The target is the ArnR1-like winged helix-turn-helix domain-containing protein.

Target sequence: MVLNSSQKLIVYALSEFYNSLNQPLTEKPVHVRTSKITFIELLETAMIISAHKRALYKNIEFLEQQKYITYRNHMIAFTAKGLKELAKINKEIECYHALKQYFQTIEKPKRKLQTVMRE

Starting antibody Fv, numbered sequentially along each chain: VH: QVQLVESGGGVVQPGRSLRLSCAASGFTLSDYVMHWVRQAPGKGLEWVAVMGFDESEKDYVDSVKGRFTISRDNSKNTLYLQMNRLRAEDTAVYYCARLNLFEPLSRERKPYYGKHVWGQGTTVTVSS VL: DIQMTQSPSSLSASVGDRVTITCRASQGISKFLGWYQQKPGKAPKRLIYAASRLASGVPSRFSGSGSGTEFTLTISSVQPEDFVTYYCLQYLTYPLTFGGGTKVEIK

Computed backbone of the complex, before any changes:
């Protein structure tokens, strides 16, 4: 199953949330104590994905149902499947970053004002 | 103008029930995570309950679990706290709050990010 | 549950003094900490969110610092209206928990 853009952003946002807590990304959650309420409030406030709050809940439910994440005892964690998908997402980000860097190293021609070029 | 107004407090005997209301104006309650916070006389603040964006997403402080129920009526733009089997230790001023705990990233929402809203509170006294 | 230990429980200061209030979390909460001011008979007012970000309309004499488990609210030059009670709040995880409060009194 291929995740849509919103679902990918949710997976990525969870990884950045764990990074902000200095939490290792592992298959066995150790120290993240958060609820759907907290995570969805964070996503909604950041305006990362969707203007509709119900869409965030549905995407979280989908990620749980498809076993990319688990939610137990007030803890959210990546599964092995989730970590594999995160790795793909990070590679996509690296690709976009590399493209941006490539074109930043190419000097732009100076903009010509109103000049018509003649042979 | 954004405003929260609590009502429904009073003096009741232990074991009785009371329902608090929190009427919101100037914003739609279901667009925000909403909270109840209480303060016993001469004591500090204690968080009591949360209602998420989805009505099924609720949580409570342990001392009230099974006795208190948070709920929302979207047609009346009103948040409720049903308090059953009240005890003396439930005596407090109860505040309804939109805490807006996380900062927004978008420029469209940044003007609102620091704005939290508390009501003025409603007093519940549980005494023999 | 995350316990917040706030200290001191009270302090005395003169107008113009620098005041420092601390909160310690029983486990790491990153920067998910707020500071609130409460005047007698009134609802709390948020001063600081995200440990160090000043809330809208709050005077610049208030500042917050810290991350992880140790957090500080500083009032650089206490004014007459600042002799009230202050609370920290962790909001990483439910139940949300307040510190025990600090009453700032005039010396």
């Amino acid at each position: 199953m291929v995740l849509n853009s919103s679902q990918k952003l949710i997976v990525y946002a969870l990884s950045e949330f764990y990074n902000s807590l200095n939490q290792p990304l592992t298959e066995k959650p150790v120290h993240v104590r958060t609820s759907k309420i907290t995570f969805i409030e964070l996503l909604e406030t950041a305006m990362i994905i969707s203007a509709h709050k119900r869409a965030l809940y549905k995407n979280i439910e989908f990620l749980e149902q498809q076993k990319y994440i688990t939610y137990r005892n007030h803890m959210i964690a990546f599964t092995a499947k989730g970590l594999k998908e995160l790795a793909k997402i990070n590679k996509e980000i690296e690709c976009y970053h590399a493209l941006k860097q490539y074109f930043q190293t190419i000097e732009k021609p100076k903009r010509k004002l109103q000049t018509v070029m003649r042979e | 103008q954004v405003q929260l107004v609590e009502s429904g407090g009073g003096v009741v005997q232990p074991g009785r029930s009371l329902r608090l209301s929190c009427a919101a104006s100037g914003f739609t309650l279901s667009d925000y995570v909403m909270h109840w916070v209480r303060q016993a006389p001469g004591k500090g603040l204690e968080w009591v309950a949360v209602m998420g964006f989805d009505e099924s997403e609720k949580d409570y402080v342990d001392s009230v679990k099974g006795r208190f129920t948070i709920s929302r009526d979207n047609s009346k733009n009103t948040l409720y706290l049903q308090m059953n089997r009240l005890r003396a230790e439930d005596t407090a001023v109860y505040y309804c709050a939109r805490l807006n705990l996380f900062e927004p990233l978008s420029r469209e929402r940044k003007p609102y990010y620091g704005k939290h809203v508390w009501g003025q509170g409603t007093t519940v006294t549980v005494s023999s | 549950d995350i316990q917040m230990t706030q200290s001191p429980s009270s302090l005395s200061a003169s107008v113009g003094d620098r005041v420092t209030i601390t909160c310690r979390a029983s486990q790491g909460i990153s920067k998910f900490l707020g500071w609130y001011q409460q005047k007698p008979g009134k609802a709390p007012k948020r001063l600081i969110y995200a440990a160090s970000r000043l809330a809208s309309g709050v005077p610049s004499r208030f500042s917050g610092s810290g991350s992880g488990t140790e957090f500080t609210l500083t009032i650089s030059s206490v004014q007459p209206e600042d002799f009230v009670t202050y609370y920290c709040l962790q909001y990483l995880t439910y139940p949300l928990t307040f510190g025990g409060g600090t009453k700032v009194e005039i010396k």

All structures and binding effects here are computed, and only experiments could confirm them.

## Candidate 1

Heavy P104M replaces a CDR-H3 proline that rests on target T45. The mutation is predicted to diminish binding, so the starting design remains the incumbent. No reliable bound structure emerges to show why.

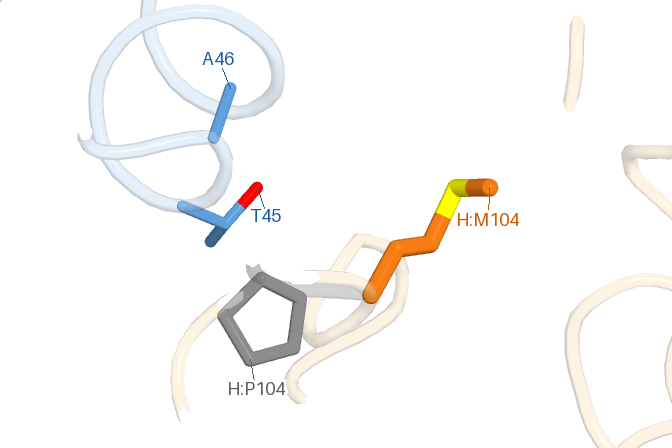
Heavy P104M near target T45 and A46, with the old side chain gray, the new one orange and target residues blue. Each close-up shows one of several predicted models, with close polar atoms joined by dashes; the text counts only contacts that most of the models share.

## Candidate 2

Heavy F102L + light S30R changes a CDR-H3 ring lying against target E41, L42 and T45, and a CDR-L1 serine grazing target S20 and L21. Together they are predicted to diminish binding sharply. The complex is too uncertain to read, and either lost aromatic packing or the bulky new charge could be responsible.

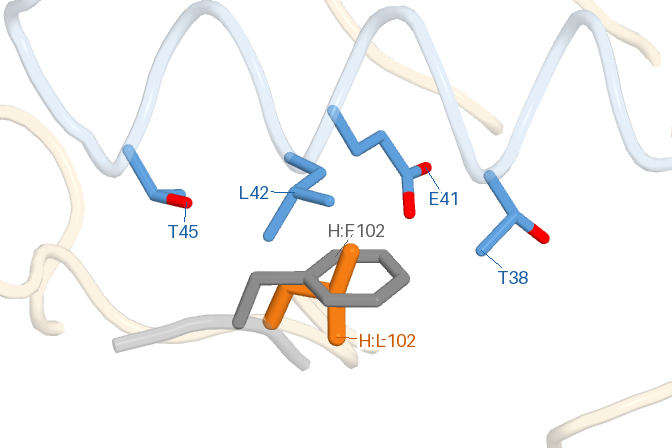
Heavy F102L beside target T38, E41, L42 and T45.

## Candidate 3

In heavy D59L + light L92V, the original CDR-H2 aspartate only brushes target H74, while the CDR-L3 leucine contacts target F17 and L21. The pair is predicted to boost binding and enters the incumbent.

Heavy L59 now packs against target I37 and H74, and light V92 keeps both of the leucine's partners. Heavy E57 also gains a hydrogen bond to target Y57, and light T93 reaches target V32. Nonpolar cover for I37 plausibly helps, although neither mutation is tested alone.

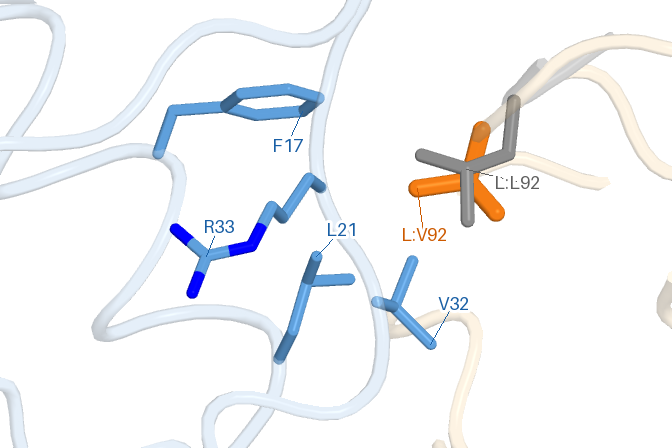
Light L92V with target F17, L21, V32 and R33.

## Candidate 4

Heavy L101R alters a CDR-H3 leucine that hardly reaches target E41. Predicted to boost binding, it is carried forward.

The arginine lies along target T38 and E41, hydrogen-bonding to the first and forming a salt bridge with the second. A long, positive side chain probably satisfies this polar, acidic spot as leucine cannot. Elsewhere, heavy F53 and L105 pick up target E44 and I48 respectively, while heavy E57 loses its packing and salt bridge with target K36.

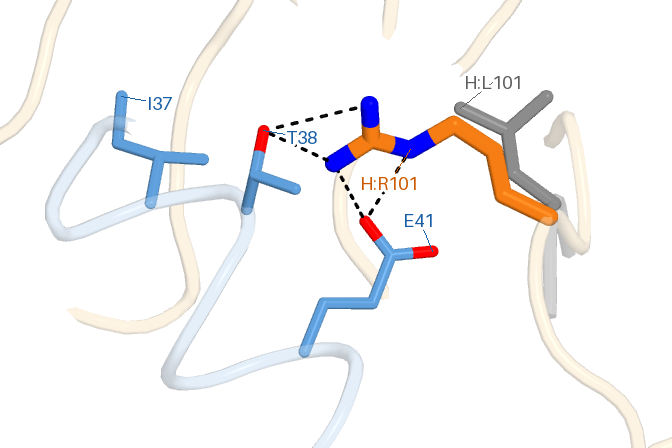
Heavy L101R alongside target I37, T38 and E41.

## Candidate 5

Heavy E57M + light I29L replaces a CDR-H2 glutamate that touches target I37 and hydrogen-bonds to target Y57, plus a CDR-L1 isoleucine skimming target L21. This combination is predicted to diminish binding greatly.

The methionine settles against target K36, I37 and I40 but gives up Y57, and light L29 stays peripheral. Heavy R109 loses its hydrogen bond to the target M47 backbone, and light Q27 leaves target V32. The new packing may be poor compensation for the polar bonds, though the light mutation could also contribute.

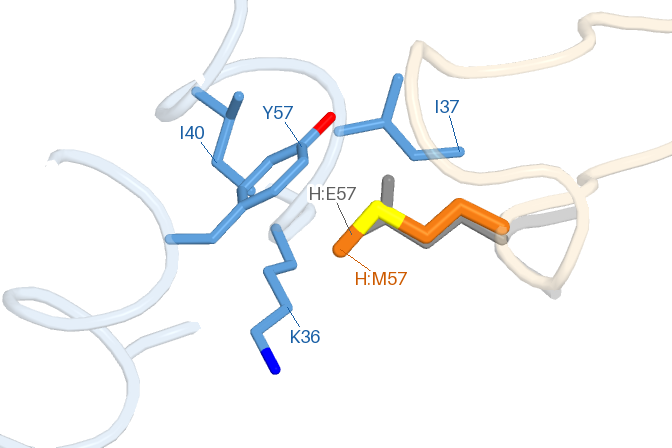
Heavy E57M among target K36, I37, I40 and Y57.

## Candidate 6

Heavy F102Y + light R53T adds a hydroxyl to the ring contacting target T38, E41, L42 and T45, and swaps a CDR-L2 arginine with no stable target partner. The two are predicted to diminish binding.

The tyrosine keeps its other partners but loses T38. Contacts from heavy F53 to target E44 and light F32 to target L21 also lapse, as does the heavy R109 bond to target M47. The hydroxyl may disturb a close fit, but its effect is not isolated.

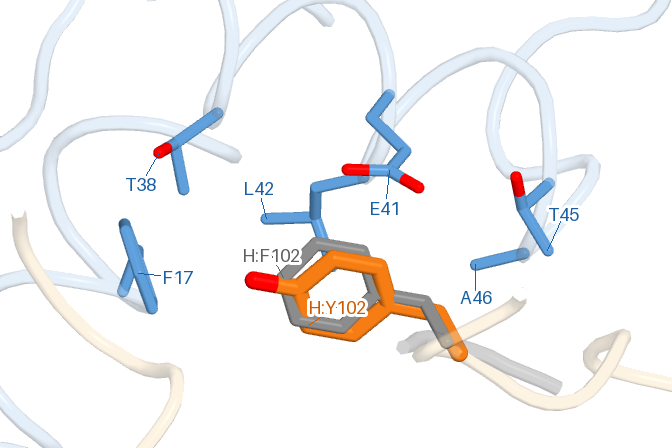
Heavy F102Y with target residues including T38, E41, L42 and T45.

## Candidate 7

Light Y94K puts lysine in place of a CDR-L3 tyrosine leaning on target I37. This single mutation is predicted to diminish binding severely. With no dependable bound arrangement, any explanation is tentative: the ring's packing is removed, and a positive charge may be unwelcome near heavy R101.

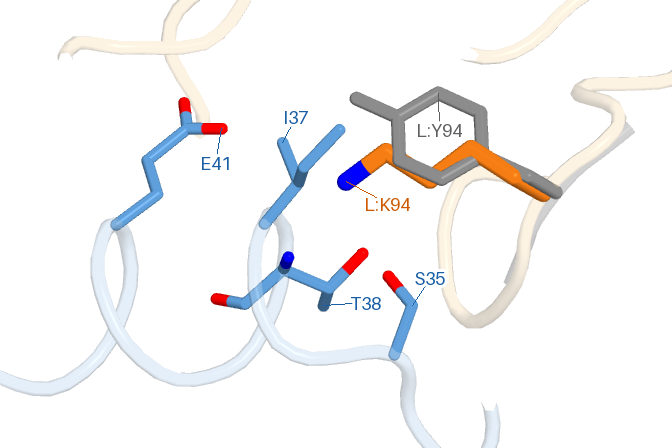
Light Y94K laid onto the incumbent's pose, near target S35, I37, T38 and E41.

## Candidate 8

Heavy V33F + light T93I enlarges a CDR-H1 valine touching target I37 and E41, and replaces a CDR-L3 threonine that contacts target V32 and hydrogen-bonds to the target R33 backbone. Diminished binding is predicted.

Both new residues retain the packing partners, but isoleucine has no hydroxyl for the bond to R33. Heavy V50 and F53 lose target I37 and E41 respectively, and heavy D54 loses its backbone hydrogen bond to target Y57. Crowding by the new ring and the missing hydroxyl are both plausible causes.

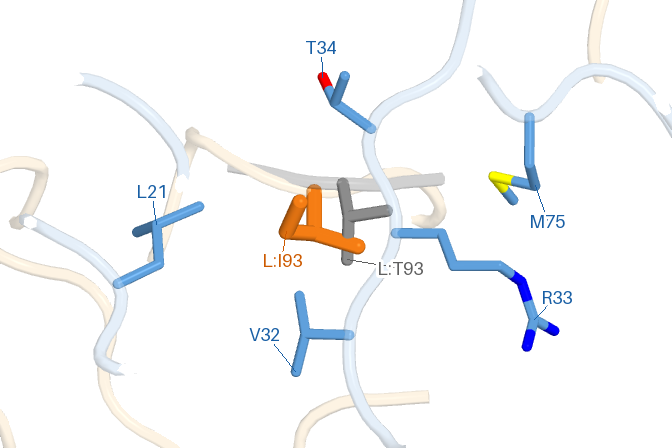
Light T93I near target V32, R33 and T34.

## Candidate 9

Light S52D + light T93S changes a CDR-L2 serine without a lasting target contact and the same threonine on target V32 and R33. This pairing is predicted to diminish binding.

Light D52 stays unengaged, light S93 only grazes V32 and R33, and the heavy R109 bond to target M47 disappears. Threonine may need its methyl and hydroxyl together, which would fit both replacements, though each comes with a second mutation.

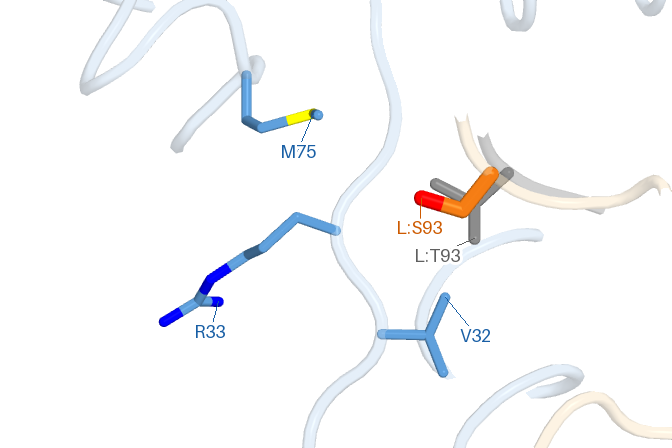
Light T93S beside target V32, R33 and M75.

## Candidate 10

Heavy P104F + heavy L105I alters adjacent CDR-H3 residues. The proline now only skims target T45 and A46, while the leucine contacts target A46 and I48 and shares a backbone hydrogen bond with A46. The double mutation is predicted to diminish binding.

The phenylalanine finds no consistent partner, and the isoleucine retains only its packing against A46. The salt bridge from heavy D31 to target K53 goes too, along with the heavy F53 contact to target E44 and the heavy R109 bond to target M47. A shifted loop could account for such scattered losses.

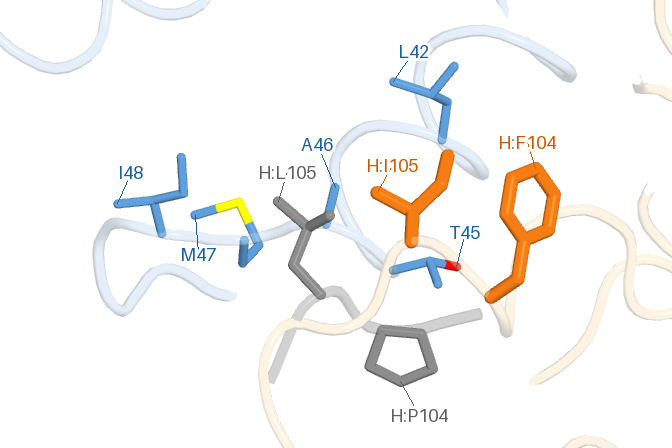
Heavy P104F + heavy L105I with target T45, A46, M47 and I48.

## Candidate 11

Heavy E103S + light F32Y changes a CDR-H3 glutamate at the fringe of target T45 and A46, and a CDR-L1 ring against target F17 and L21. These mutations are predicted to diminish binding. Both positions keep their previous contacts, which leaves the result unexplained.

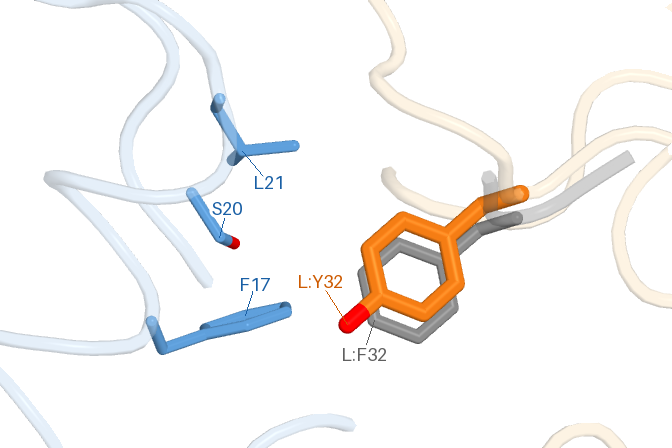
Light F32Y near target F17, S20 and L21.

## Candidate 12

Light Y94E exchanges the tyrosine on target I37 for glutamate. The mutation is predicted to boost binding and joins the incumbent.

Light E94 trades that packing for hydrogen bonds to target S35 and T38, and heavy E57 regains its salt bridge with target K36. Some CDR-H3 interactions with target T45, M47 and I48 are lost. The site seems to favor a carboxylate that accepts bonds from the target's hydroxyls, something the lysine in candidate 7 cannot do.

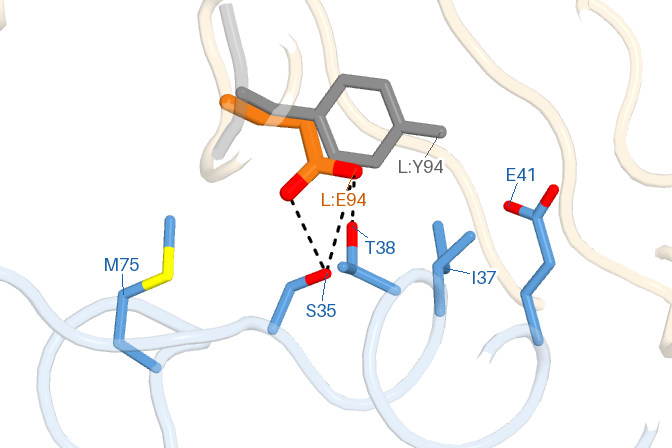
Light Y94E among target S35, I37, T38 and E41.

## Candidate 13

Heavy L105I, now alone, replaces the leucine resting on target A46. Predicted binding is essentially unchanged, and the incumbent stands. Isoleucine keeps the contact and adds a backbone hydrogen bond with A46, suggesting that either aliphatic shape fits.

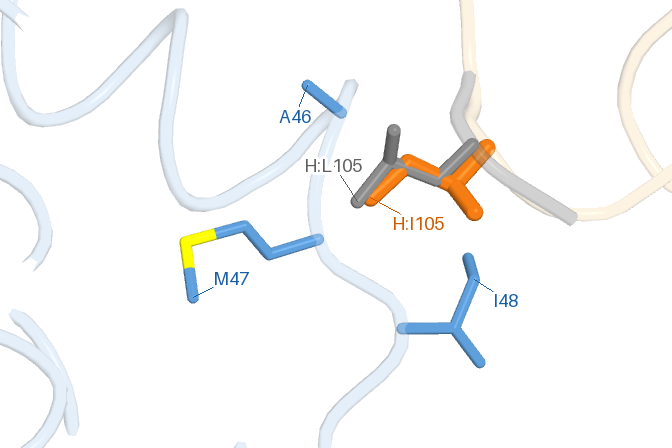
Heavy L105I beside target A46, M47 and I48.

## Candidate 14

Heavy P104M again replaces the proline against target T45, this time in the updated incumbent. It is predicted to leave binding about level and is not kept. Methionine only brushes target T45 and M47. The contrast with candidate 1 suggests that an interface better anchored elsewhere tolerates this change.

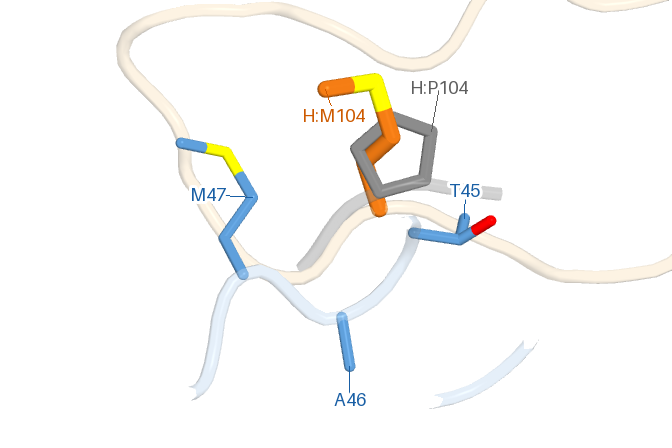
Heavy P104M with target T45, A46 and M47.

## Candidate 15

Heavy F53P + light G28L removes a CDR-H2 ring spanning target I40, E41, E44, K53 and Y57, and adds a side chain where CDR-L1 grazes target L21 and V32. Little change in binding is predicted, so neither is adopted.

The proline holds only K53, whereas light L28 reaches target L21, Q23 and L25, and several neighboring contacts rearrange. Light-chain gains may offset heavy-chain losses, or the ring may matter less than its footprint implies.

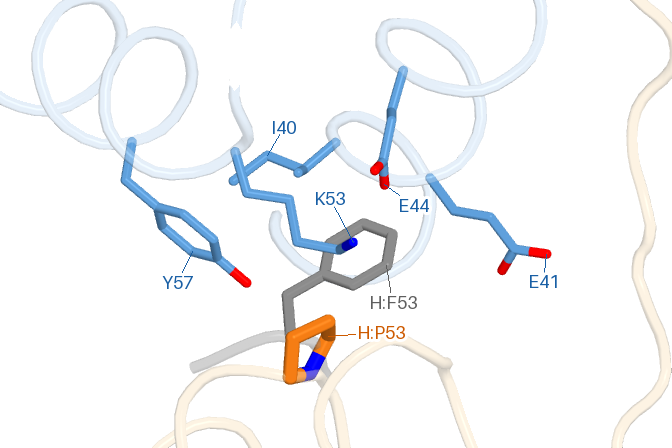
Heavy F53P facing target I40, E41, E44, K53 and Y57.

## Candidate 16

Heavy D31G removes the CDR-H1 carboxylate that pairs with target K53. Binding is predicted to hold steady, and the incumbent keeps its aspartate. Glycine scarcely reaches K53, and heavy F102 loses target T45. The salt bridge apparently adds little, perhaps because water competes for both charges.

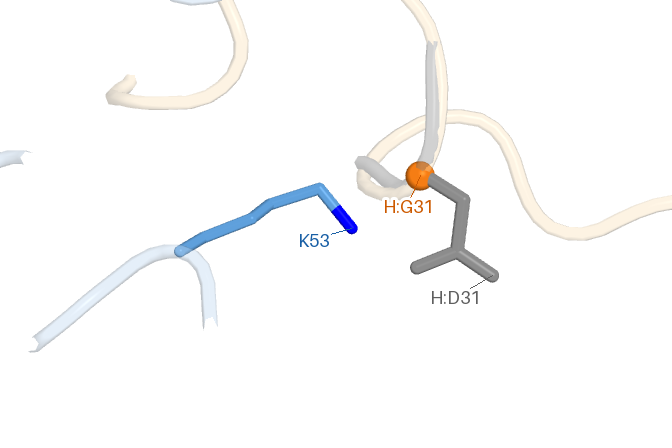
Heavy D31G beside target K53.

## Candidate 17

Light A55S changes a CDR-L2 alanine with no persistent target contact. It is predicted to neither boost nor diminish binding appreciably, and is left out. The serine is equally unengaged, which probably explains the neutral result.

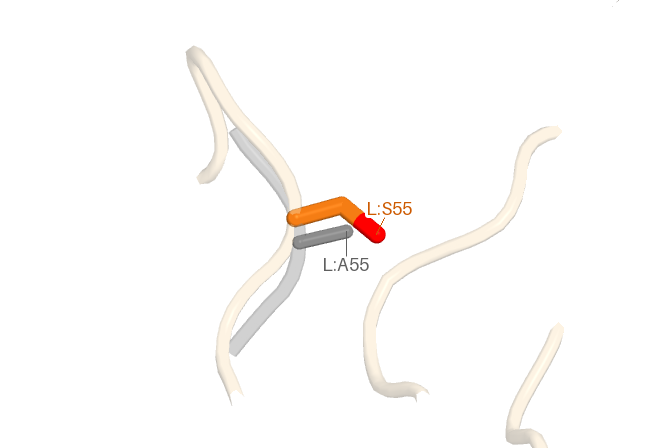
Light A55S, with no target residue close enough to draw.

## The resulting design

The best design carries heavy D59L + heavy L101R + light L92V + light Y94E. Together these are predicted to boost binding greatly over the start, with a confidently modelled interface.

Final sequence: VH: QVQLVESGGGVVQPGRSLRLSCAASGFTLSDYVMHWVRQAPGKGLEWVAVMGFDESEKLYVDSVKGRFTISRDNSKNTLYLQMNRLRAEDTAVYYCARLNRFEPLSRERKPYYGKHVWGQGTTVTVSS VL: DIQMTQSPSSLSASVGDRVTITCRASQGISKFLGWYQQKPGKAPKRLIYAASRLASGVPSRFSGSGSGTEFTLTISSVQPEDFVTYYCLQYVTEPLTFGGGTKVEIK

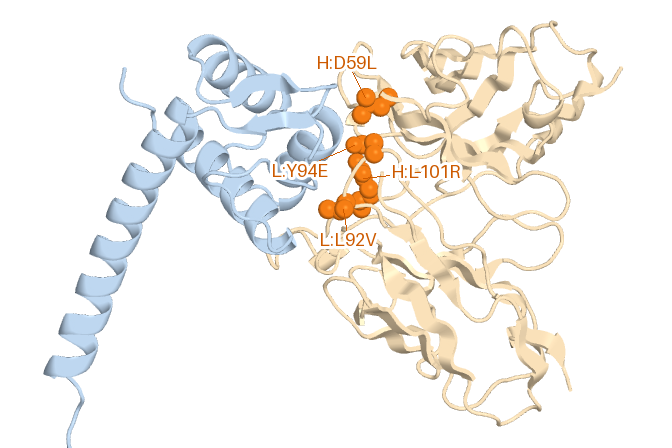
The final complex, with the target pale blue, the binder pale orange and the side chains that differ from the start as orange spheres.

## What this target favors

The predictions most clearly favor matched polar partners for target S35, T38 and E41: arginine at heavy 101 and glutamate at light 94, each supported by a single mutation.

The surrounding preferences come from paired mutations and are less certain. Target I37 appears to suit aliphatic cover from heavy V33 and L59, while target K36 and Y57 suit the carboxylate of heavy E57. Phenylalanine is favored at heavy 102 against the target helix from T38 to T45. Nonpolar light F32 and V92 cover target F17 and L21, and light T93 offers both packing and a hydrogen bond at target V32 and R33.

The predictions argue against lysine at light 94 and, more tentatively, against enlarging heavy V33 or replacing heavy E57, heavy F102 or light T93. In the final design, heavy 31, 104 and 105 and light 55 each tolerate the substitution tried, without a predicted gain in binding.